Nanobody variants against a glutamine amidotransferase domain-containing protein

The target is an archaeal glutamine amidotransferase domain-containing protein: MDENVLVLNVCKERLHGLEFVRPVEEILRQSKLDHETCHYKQLTERILNRCTHMIICGTSLRDNHFIEDVDKFRWLFDNFPDKPVLGICAGMQIIGVTFGEKLKKNQEIGYYHEKVSEDFLGLEKDFDEGEYEVWHLHNSYVDFSENAWKIFMRSSDAVHIPQAVKHKEKKIYGVLFHPEVRQKEMILEFVKNG

The starting nanobody, numbered sequentially like the target, is: EVQLLESGGGEVQPGGSLRLSCAASGFTLSEYWMSWYRQAPGKQREWVSTIMGLGETYYAESVKGRFTISRDNAKNTLYLQMSSLRAEDTAVYYCAKEPFGLSATVEDIGDPYWGQGTLVTVKP

Modelled complex:
Amino acid sequence: MDENVLVLNVCKERLHGLEFVRPVEEILRQSKLDHETCHYKQLTERILNRCTHMIICGTSLRDNHFIEDVDKFRWLFDNFPDKPVLGICAGMQIIGVTFGEKLKKNQEIGYYHEKVSEDFLGLEKDFDEGEYEVWHLHNSYVDFSENAWKIFMRSSDAVHIPQAVKHKEKKIYGVLFHPEVRQKEMILEFVKNG
Amino acid sequence: EVQLLESGGGEVQPGGSLRLSCAASGFTLSEYWMSWYRQAPGKQREWVSTIMGLGETYYAESVKGRFTISRDNAKNTLYLQMSSLRAEDTAVYYCAKEPFGLSATVEDIGDPYWGQGTLVTVKP
């Protein structure tokens, strides 16, 4: 089976791709996984037809423009419902909003300890009690409903922010933190088993 | 060989200021995320501040507005300017090279590379 990963750039500014897109490309390249990068505004059916997996990258803390382009993402999920997808930070927010889940304000910036309640894309609940130090860089989260989504990580504060989710019926995964910073194997696990 | 040498710690009265320095060698400081962490006696090490490869800076809520991270790329040196110091800021402060940044690779995994630390004591 020949994986071909679409790395979807959602950054407003080109230079932000160096911090949010290029690290994902380098993980794939160094693992010798075929991949192709495309900005979401230039996405075509031909590009989608040739990819086996999609990773929707995160972006700068100040970017929220992608919320206005939900129709493009809805078209994508409606026409390619079986395509495995991993949404990173902004990518998770895009997934949530596109599926009609509620976006709420709550800022998390920097390194946090998050706990996985069940094994999730290479994160193990029994390793170090399921605790991982993750990098957050966001002003908002999605309040995913448990009717359609399984939640694998929640913040330990009173808000109980969904930090890692999977759609119950589709191969769609979301993480609010940035796995390319300290959980690089999650990206590889998604491609191999997603 | 990667080395991080912190300096500038010392004893200070509440409300005072200190500037910490971290001389880096064995790598180009601006090609990686660089951070400050601190560890008070009997406590876990906690994140204080990070400067990204492109220069954006971020701070833990407990120090926001009082601390400033910066770097001098020509000297390959990281700084932490601390002001309005409080007793709860007493800790050993560590400079850290993050396993991430503009030149980081998949081989750059695991924990940050740590310096030896410099002690900051804010009198009660």

All structures and binding outcomes here are computed predictions, not laboratory measurements.

The first mutant of the binder is Leu54Asn + Ile109Trp. Leu54 in CDR2 rests against target Glu19 and makes a backbone hydrogen bond to it, while Ile109 in CDR3 grazes target Lys184. Should these changes be made, recognition is predicted to deteriorate. Trp109 packs against that lysine, but Asn54 leaves the glutamate and the binder shifts, which may outweigh the gain.

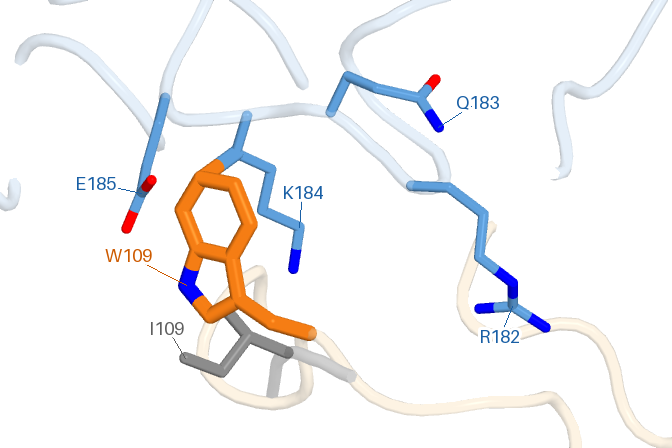
Ile109Trp near target Arg182 and Lys184, with the old side chain gray, the new one orange and target residues blue. In every panel, a dashed line is a polar contact in that particular model; the text goes by what most predictions agree on, which may be fewer bonds.

Met52Lys + Phe100Val + Ile109Tyr alters the methionine lying against target Glu19, the ring covering target Pro23, Glu180 and Val181, and the isoleucine beside target Lys184. This variant is expected to bind far less tightly than the current lead, still the starting design. No reliable pose emerges, so contacts cannot explain the loss.

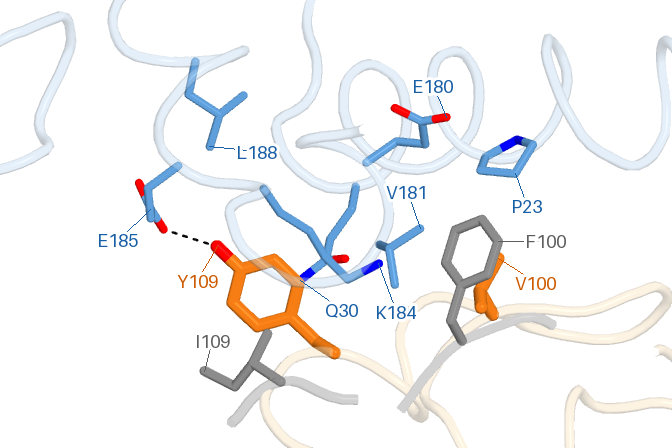
Phe100Val and Ile109Tyr with target Pro23, Val181 and Lys184.

Next comes Tyr58Val + Glu98Tyr + Asp108Gln. Tyr58 lies on target Ile109, Trp135 and Leu137, Glu98 hydrogen-bonds to target Tyr111 and forms a salt bridge with target Arg182, and Asp108 makes a backbone hydrogen bond to target Lys184. Given these changes, the nanobody is predicted to bind far worse. Its placement is uncertain, though removing the charge pair is a plausible cause.

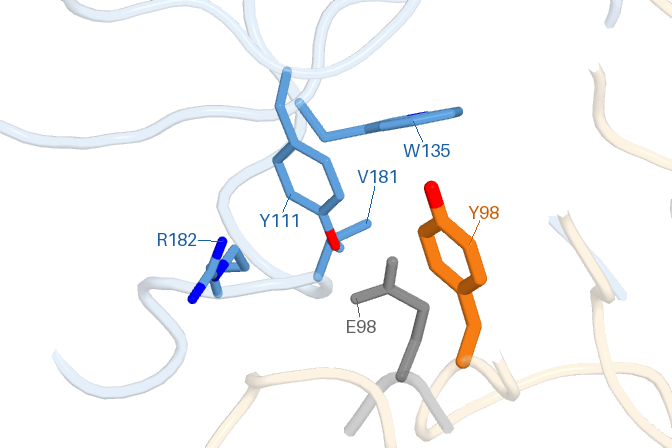
Glu98Tyr with target Tyr111, Trp135 and Arg182.

Met52Leu + Phe100Gly revisits the methionine on target Glu19 and the ring on target Pro23, Glu180 and Val181. With both changes, modelled recognition deteriorates. Leu52 keeps the methionine's contact, but Gly100 only brushes the target, suggesting that having no side chain here is costly.

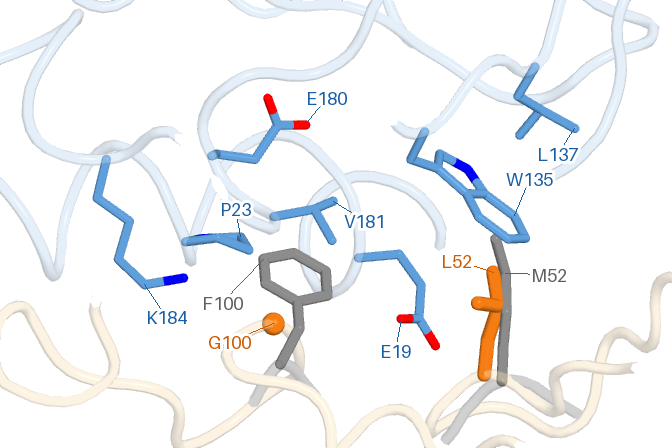
Met52Leu + Phe100Gly with target Glu19, Pro23 and Val181.

In Ser35Glu + Pro112Trp, the original serine just reaches target Tyr111 and the proline leans on target Arg182. This mutant is expected to bind about as tightly as the current lead, which stays. Trp112 keeps the arginine contact. Glu35 bonds to and packs against the target tyrosine, but binder Tyr37 and Glu98 stop packing there, perhaps an even trade.

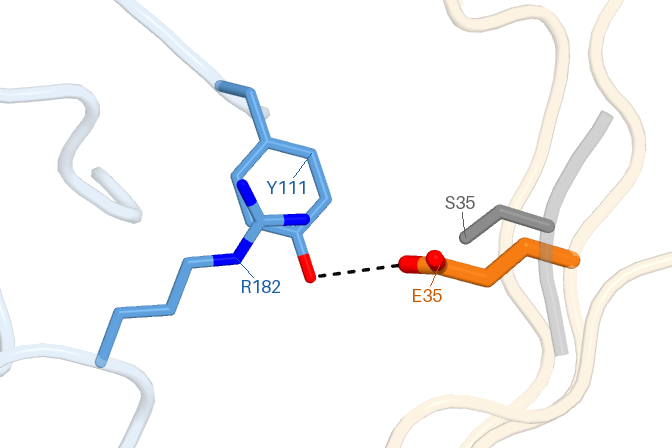
Ser35Glu with target Tyr111 and Arg182.

Thr50Phe + Leu102Glu replaces residues touching target Trp135 and Leu18, respectively. If the binder receives this pair, its predicted binding worsens. Phe50 meets target Ile109 and Leu137 instead, Glu102 scarcely reaches the target, and the pose shifts. The ring may be too bulky for its site, and a carboxylate is a poor partner for leucine.

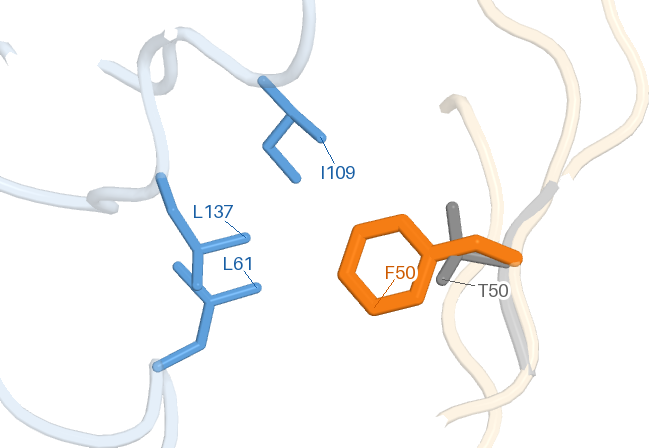
Thr50Phe with target Leu61, Ile109 and Leu137, the old binder overlaid on the new pose.

Gly53Ser + Phe100Tyr changes a glycine that skims target Glu19 and adds a hydroxyl to the ring on target Pro23, Glu180 and Val181. Should both be made, recognition is predicted to improve, and this becomes the current lead. Ser53 makes a backbone hydrogen bond to target Glu19, while Tyr100 bonds to that residue's backbone and retains the ring's packing. Either bond could help secure this target helix.

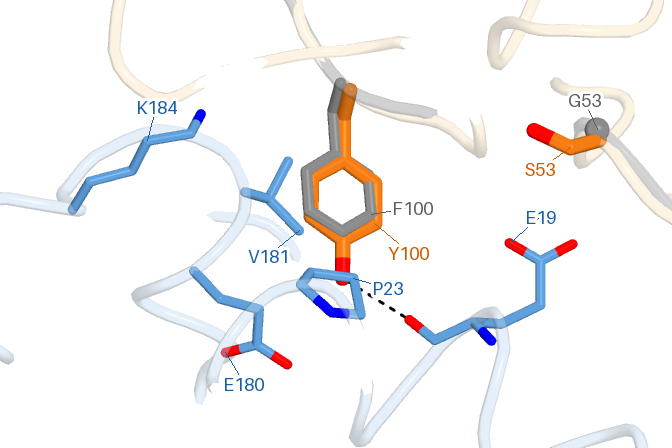
Gly53Ser + Phe100Tyr with target Glu19, Pro23 and Val181.

Thr105Trp + Asp108Gln acts on CDR3, where Thr105 touches target Gln30 and Asp108 bonds to target Lys184. The variant is expected to bind less tightly than the current lead. Trp105 spreads across target Glu26 and Gln30, but Gln108 holds no lasting contact and binder Val106 releases target Ile27 and Gln30. The loop seems to lose more than it gains.

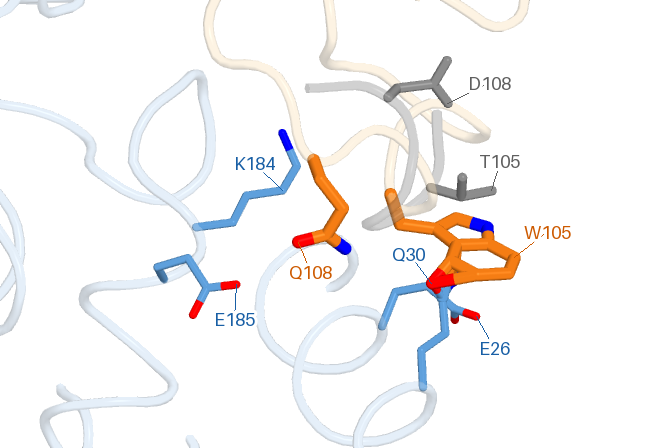
Thr105Trp + Asp108Gln with target Glu26, Gln30 and Lys184.

Met52Lys + Glu98Ser replaces the methionine on target Glu19 and the glutamate linking target Tyr111 and Arg182. So changed, the nanobody is predicted to bind far worse. There is no dependable pose to inspect, but the missing salt bridge is again a suspect, as is Lys52.

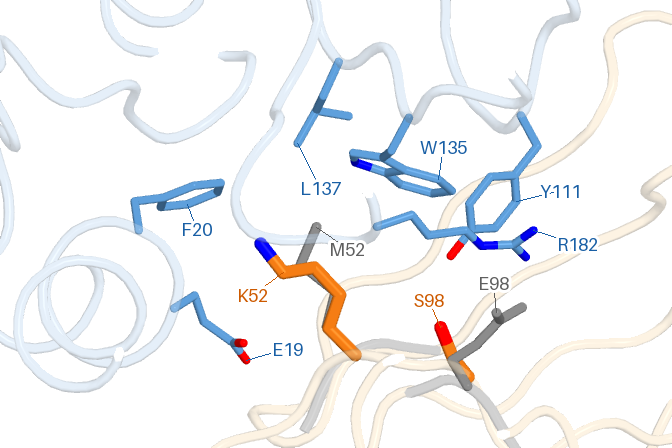
Met52Lys + Glu98Ser overlaid on the earlier pose, with target Glu19, Tyr111 and Arg182.

In Ser53Tyr + Glu56His, both old residues make hydrogen bonds, to target Glu19 and His16 respectively. With these changes, computed recognition deteriorates. Tyr53 packs against target Leu18 and Glu19 and bonds to their backbone, but His56 lacks the glutamate's bond. Binder Trp33 also loses its bond to target Glu19 and binder Leu102 leaves target Leu18, possibly because the new ring crowds them.

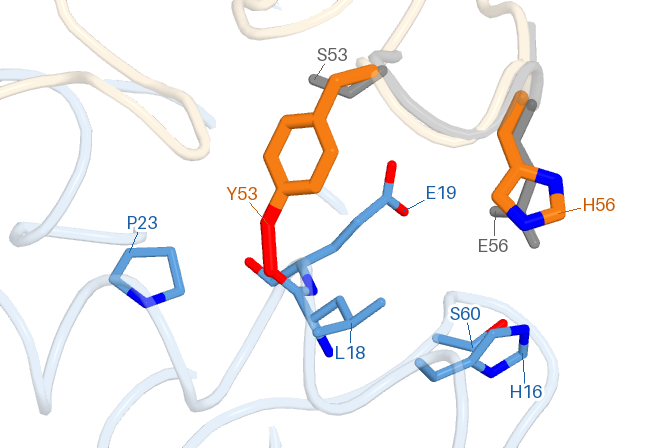
Ser53Tyr + Glu56His with target His16, Leu18 and Glu19.

Tyr58Asp + Leu102Pro + Val106Phe changes three packing residues: the tyrosine on target Ile109 and Leu137, the leucine on target Leu18, and the valine on target Ile27 and Gln30. This mutant is expected to bind far less tightly than the current lead. It cannot be placed with confidence, so a charge on a hydrophobic patch, a constrained loop and excess bulk are only possible explanations.

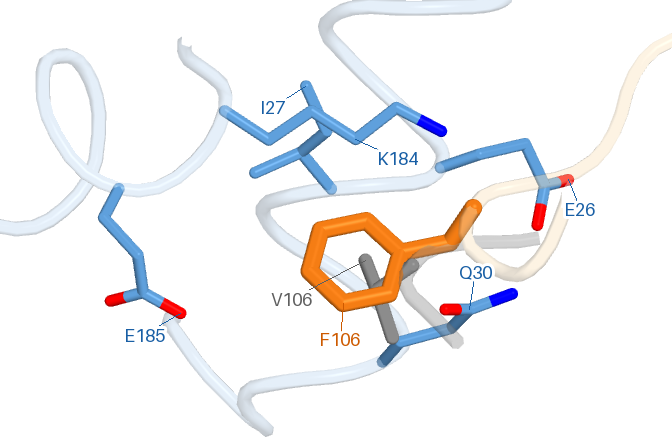
Val106Phe with target Glu26, Ile27 and Gln30.

Leu54Val + Thr105Ile shortens the leucine on target Leu18 and Glu19 and replaces the threonine on target Gln30. Given this pair, the nanobody is predicted to bind worse. Val54 no longer reaches target Leu18, and Ile105 moves to target Pro23 and Glu26. CDR3 also loses contacts with target Ile27 and Lys184, so both loops may contribute.

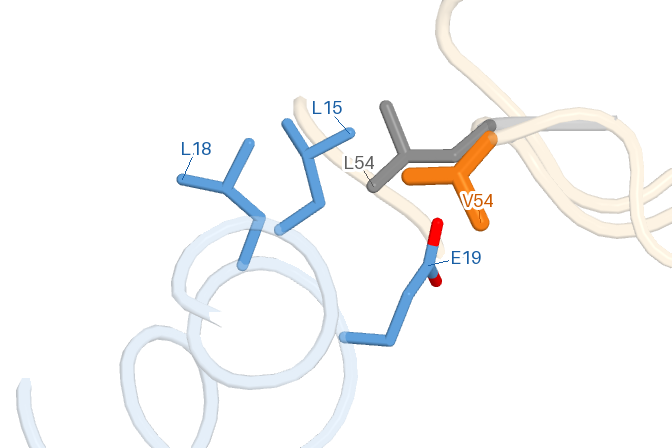
Leu54Val with target Leu15, Leu18 and Glu19.

Met52Leu + Tyr100Ser changes two partners of target Glu19, the tyrosine also covering target Pro23, Glu180 and Val181. Should these changes be made, predicted recognition improves, giving a new current lead. Leu52 makes only glancing contacts, while Ser100 packs against target Val181 and hydrogen-bonds to its backbone. Since Leu52 also accompanied Gly100, the contrast suggests that position 100 benefits from a side chain but needs no ring, although residue 53 differs too.

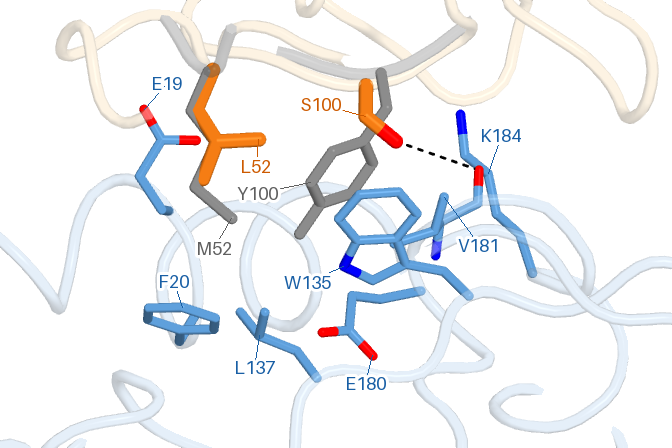
Met52Leu + Tyr100Ser with target Glu19, Trp135 and Val181.

Glu98Met + Pro112Val replaces two partners of target Arg182, the glutamate also bonding to target Tyr111. This variant is expected to bind far less tightly than the current lead. Met98 turns to target Trp135, Val112 hardly meets the arginine, and binder Tyr37 loses its hydrogen bond to it. An uncharged methionine cannot replace the salt bridge, which probably contributes.

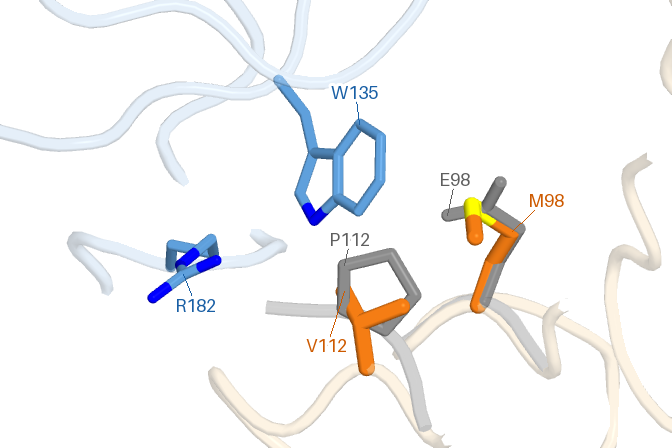
Glu98Met + Pro112Val with target Trp135 and Arg182, the old binder overlaid on the new pose.

In Tyr58Met + Gly110Trp, the old tyrosine covers target Ile109, Trp135 and Leu137, and the glycine grazes target Arg182. If the binder takes both, its modelled binding becomes far worse. Met58 touches target Leu61 and Leu137, Trp110 finds no stable partner, and binder Tyr37 again releases the arginine. Losing the flat ring or adding bulk to CDR3 could each unsettle the interface.

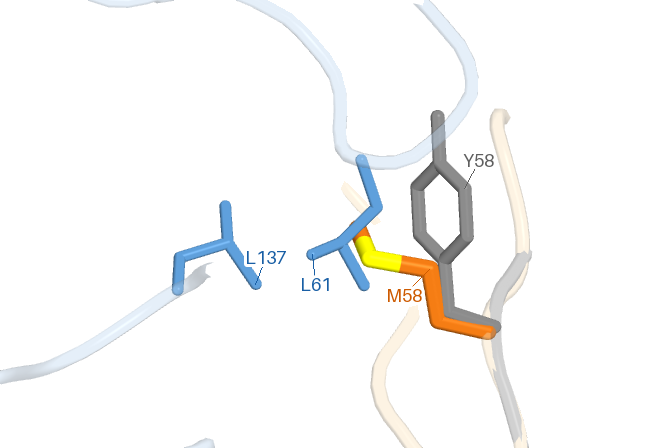
Tyr58Met with target Leu61 and Leu137, the old binder overlaid on the new pose.

Ser100Ala + Leu102Lys + Asp108Glu changes residues contacting target Val181, Leu18 and Lys184, respectively. With all three, recognition is predicted to improve, and the mutant becomes the current lead. Ala100 and Glu108 keep their partners, while Lys102 has no persistent contact. Binder Gly110 gains a backbone-to-backbone hydrogen bond with target Arg182. Better seating of CDR3 may outweigh two lost hydrogen bonds to target Glu19 and the approach of binder Asp111 to the like-charged target Glu133, but no single change can be credited.

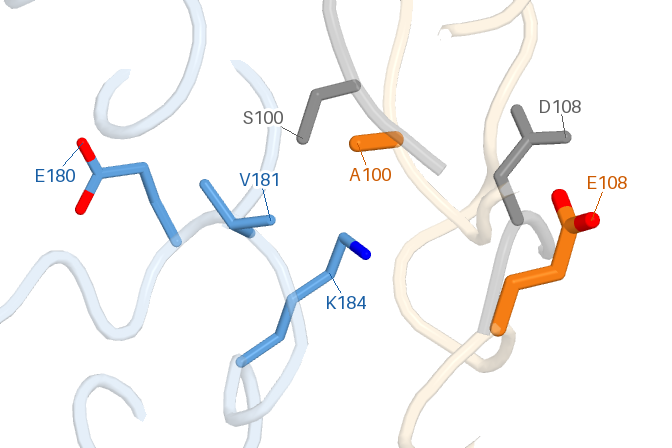
Ser100Ala and Asp108Glu with target Glu180, Val181 and Lys184.

The best design overall carries Met52Leu + Gly53Ser + Phe100Ala + Leu102Lys + Asp108Glu. It has a confidently modelled interface and is predicted to bind far better than the start: EVQLLESGGGEVQPGGSLRLSCAASGFTLSEYWMSWYRQAPGKQREWVSTILSLGETYYAESVKGRFTISRDNAKNTLYLQMSSLRAEDTAVYYCAKEPAGKSATVEEIGDPYWGQGTLVTVKP

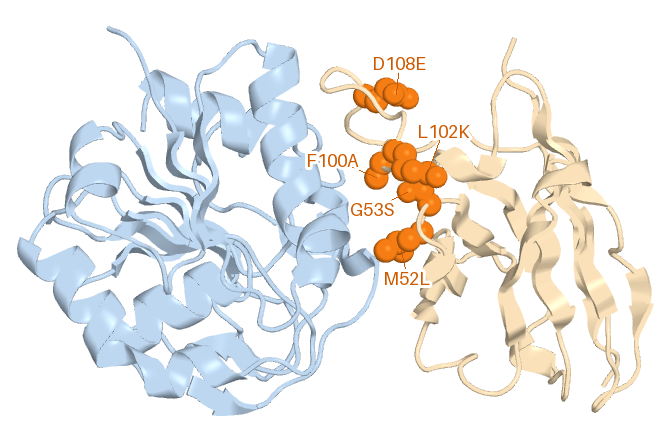
The final complex, with the target pale blue, the binder pale orange and side chains that differ from the start as orange spheres.

The predictions favor a binder with glutamate at 98, engaging target Tyr111 and Arg182, supported at the arginine by binder Tyr37 and the backbone of binder Gly110. They favor aromatic residues at binder 33, 47 and 58, with a small Thr50, over the hydrophobic surface of target Ile109, Trp135, Leu137 and Val181. Medium aliphatic side chains at binder 52, 54 and 106 suit the helical target residues Leu18, Glu19, Ile27 and Gln30. Alanine or serine suffices at binder 100, and an acidic residue at 108 accompanies the backbone bond to target Lys184.

They disfavor removing the charge at binder 98 or the ring at 58, placing lysine at 52 or glycine at 100, replacing Leu54 with valine or asparagine, and adding large rings at 50, 53, 105, 106, 109 or 110. Because every mutant combines changes, each of these preferences remains an inference.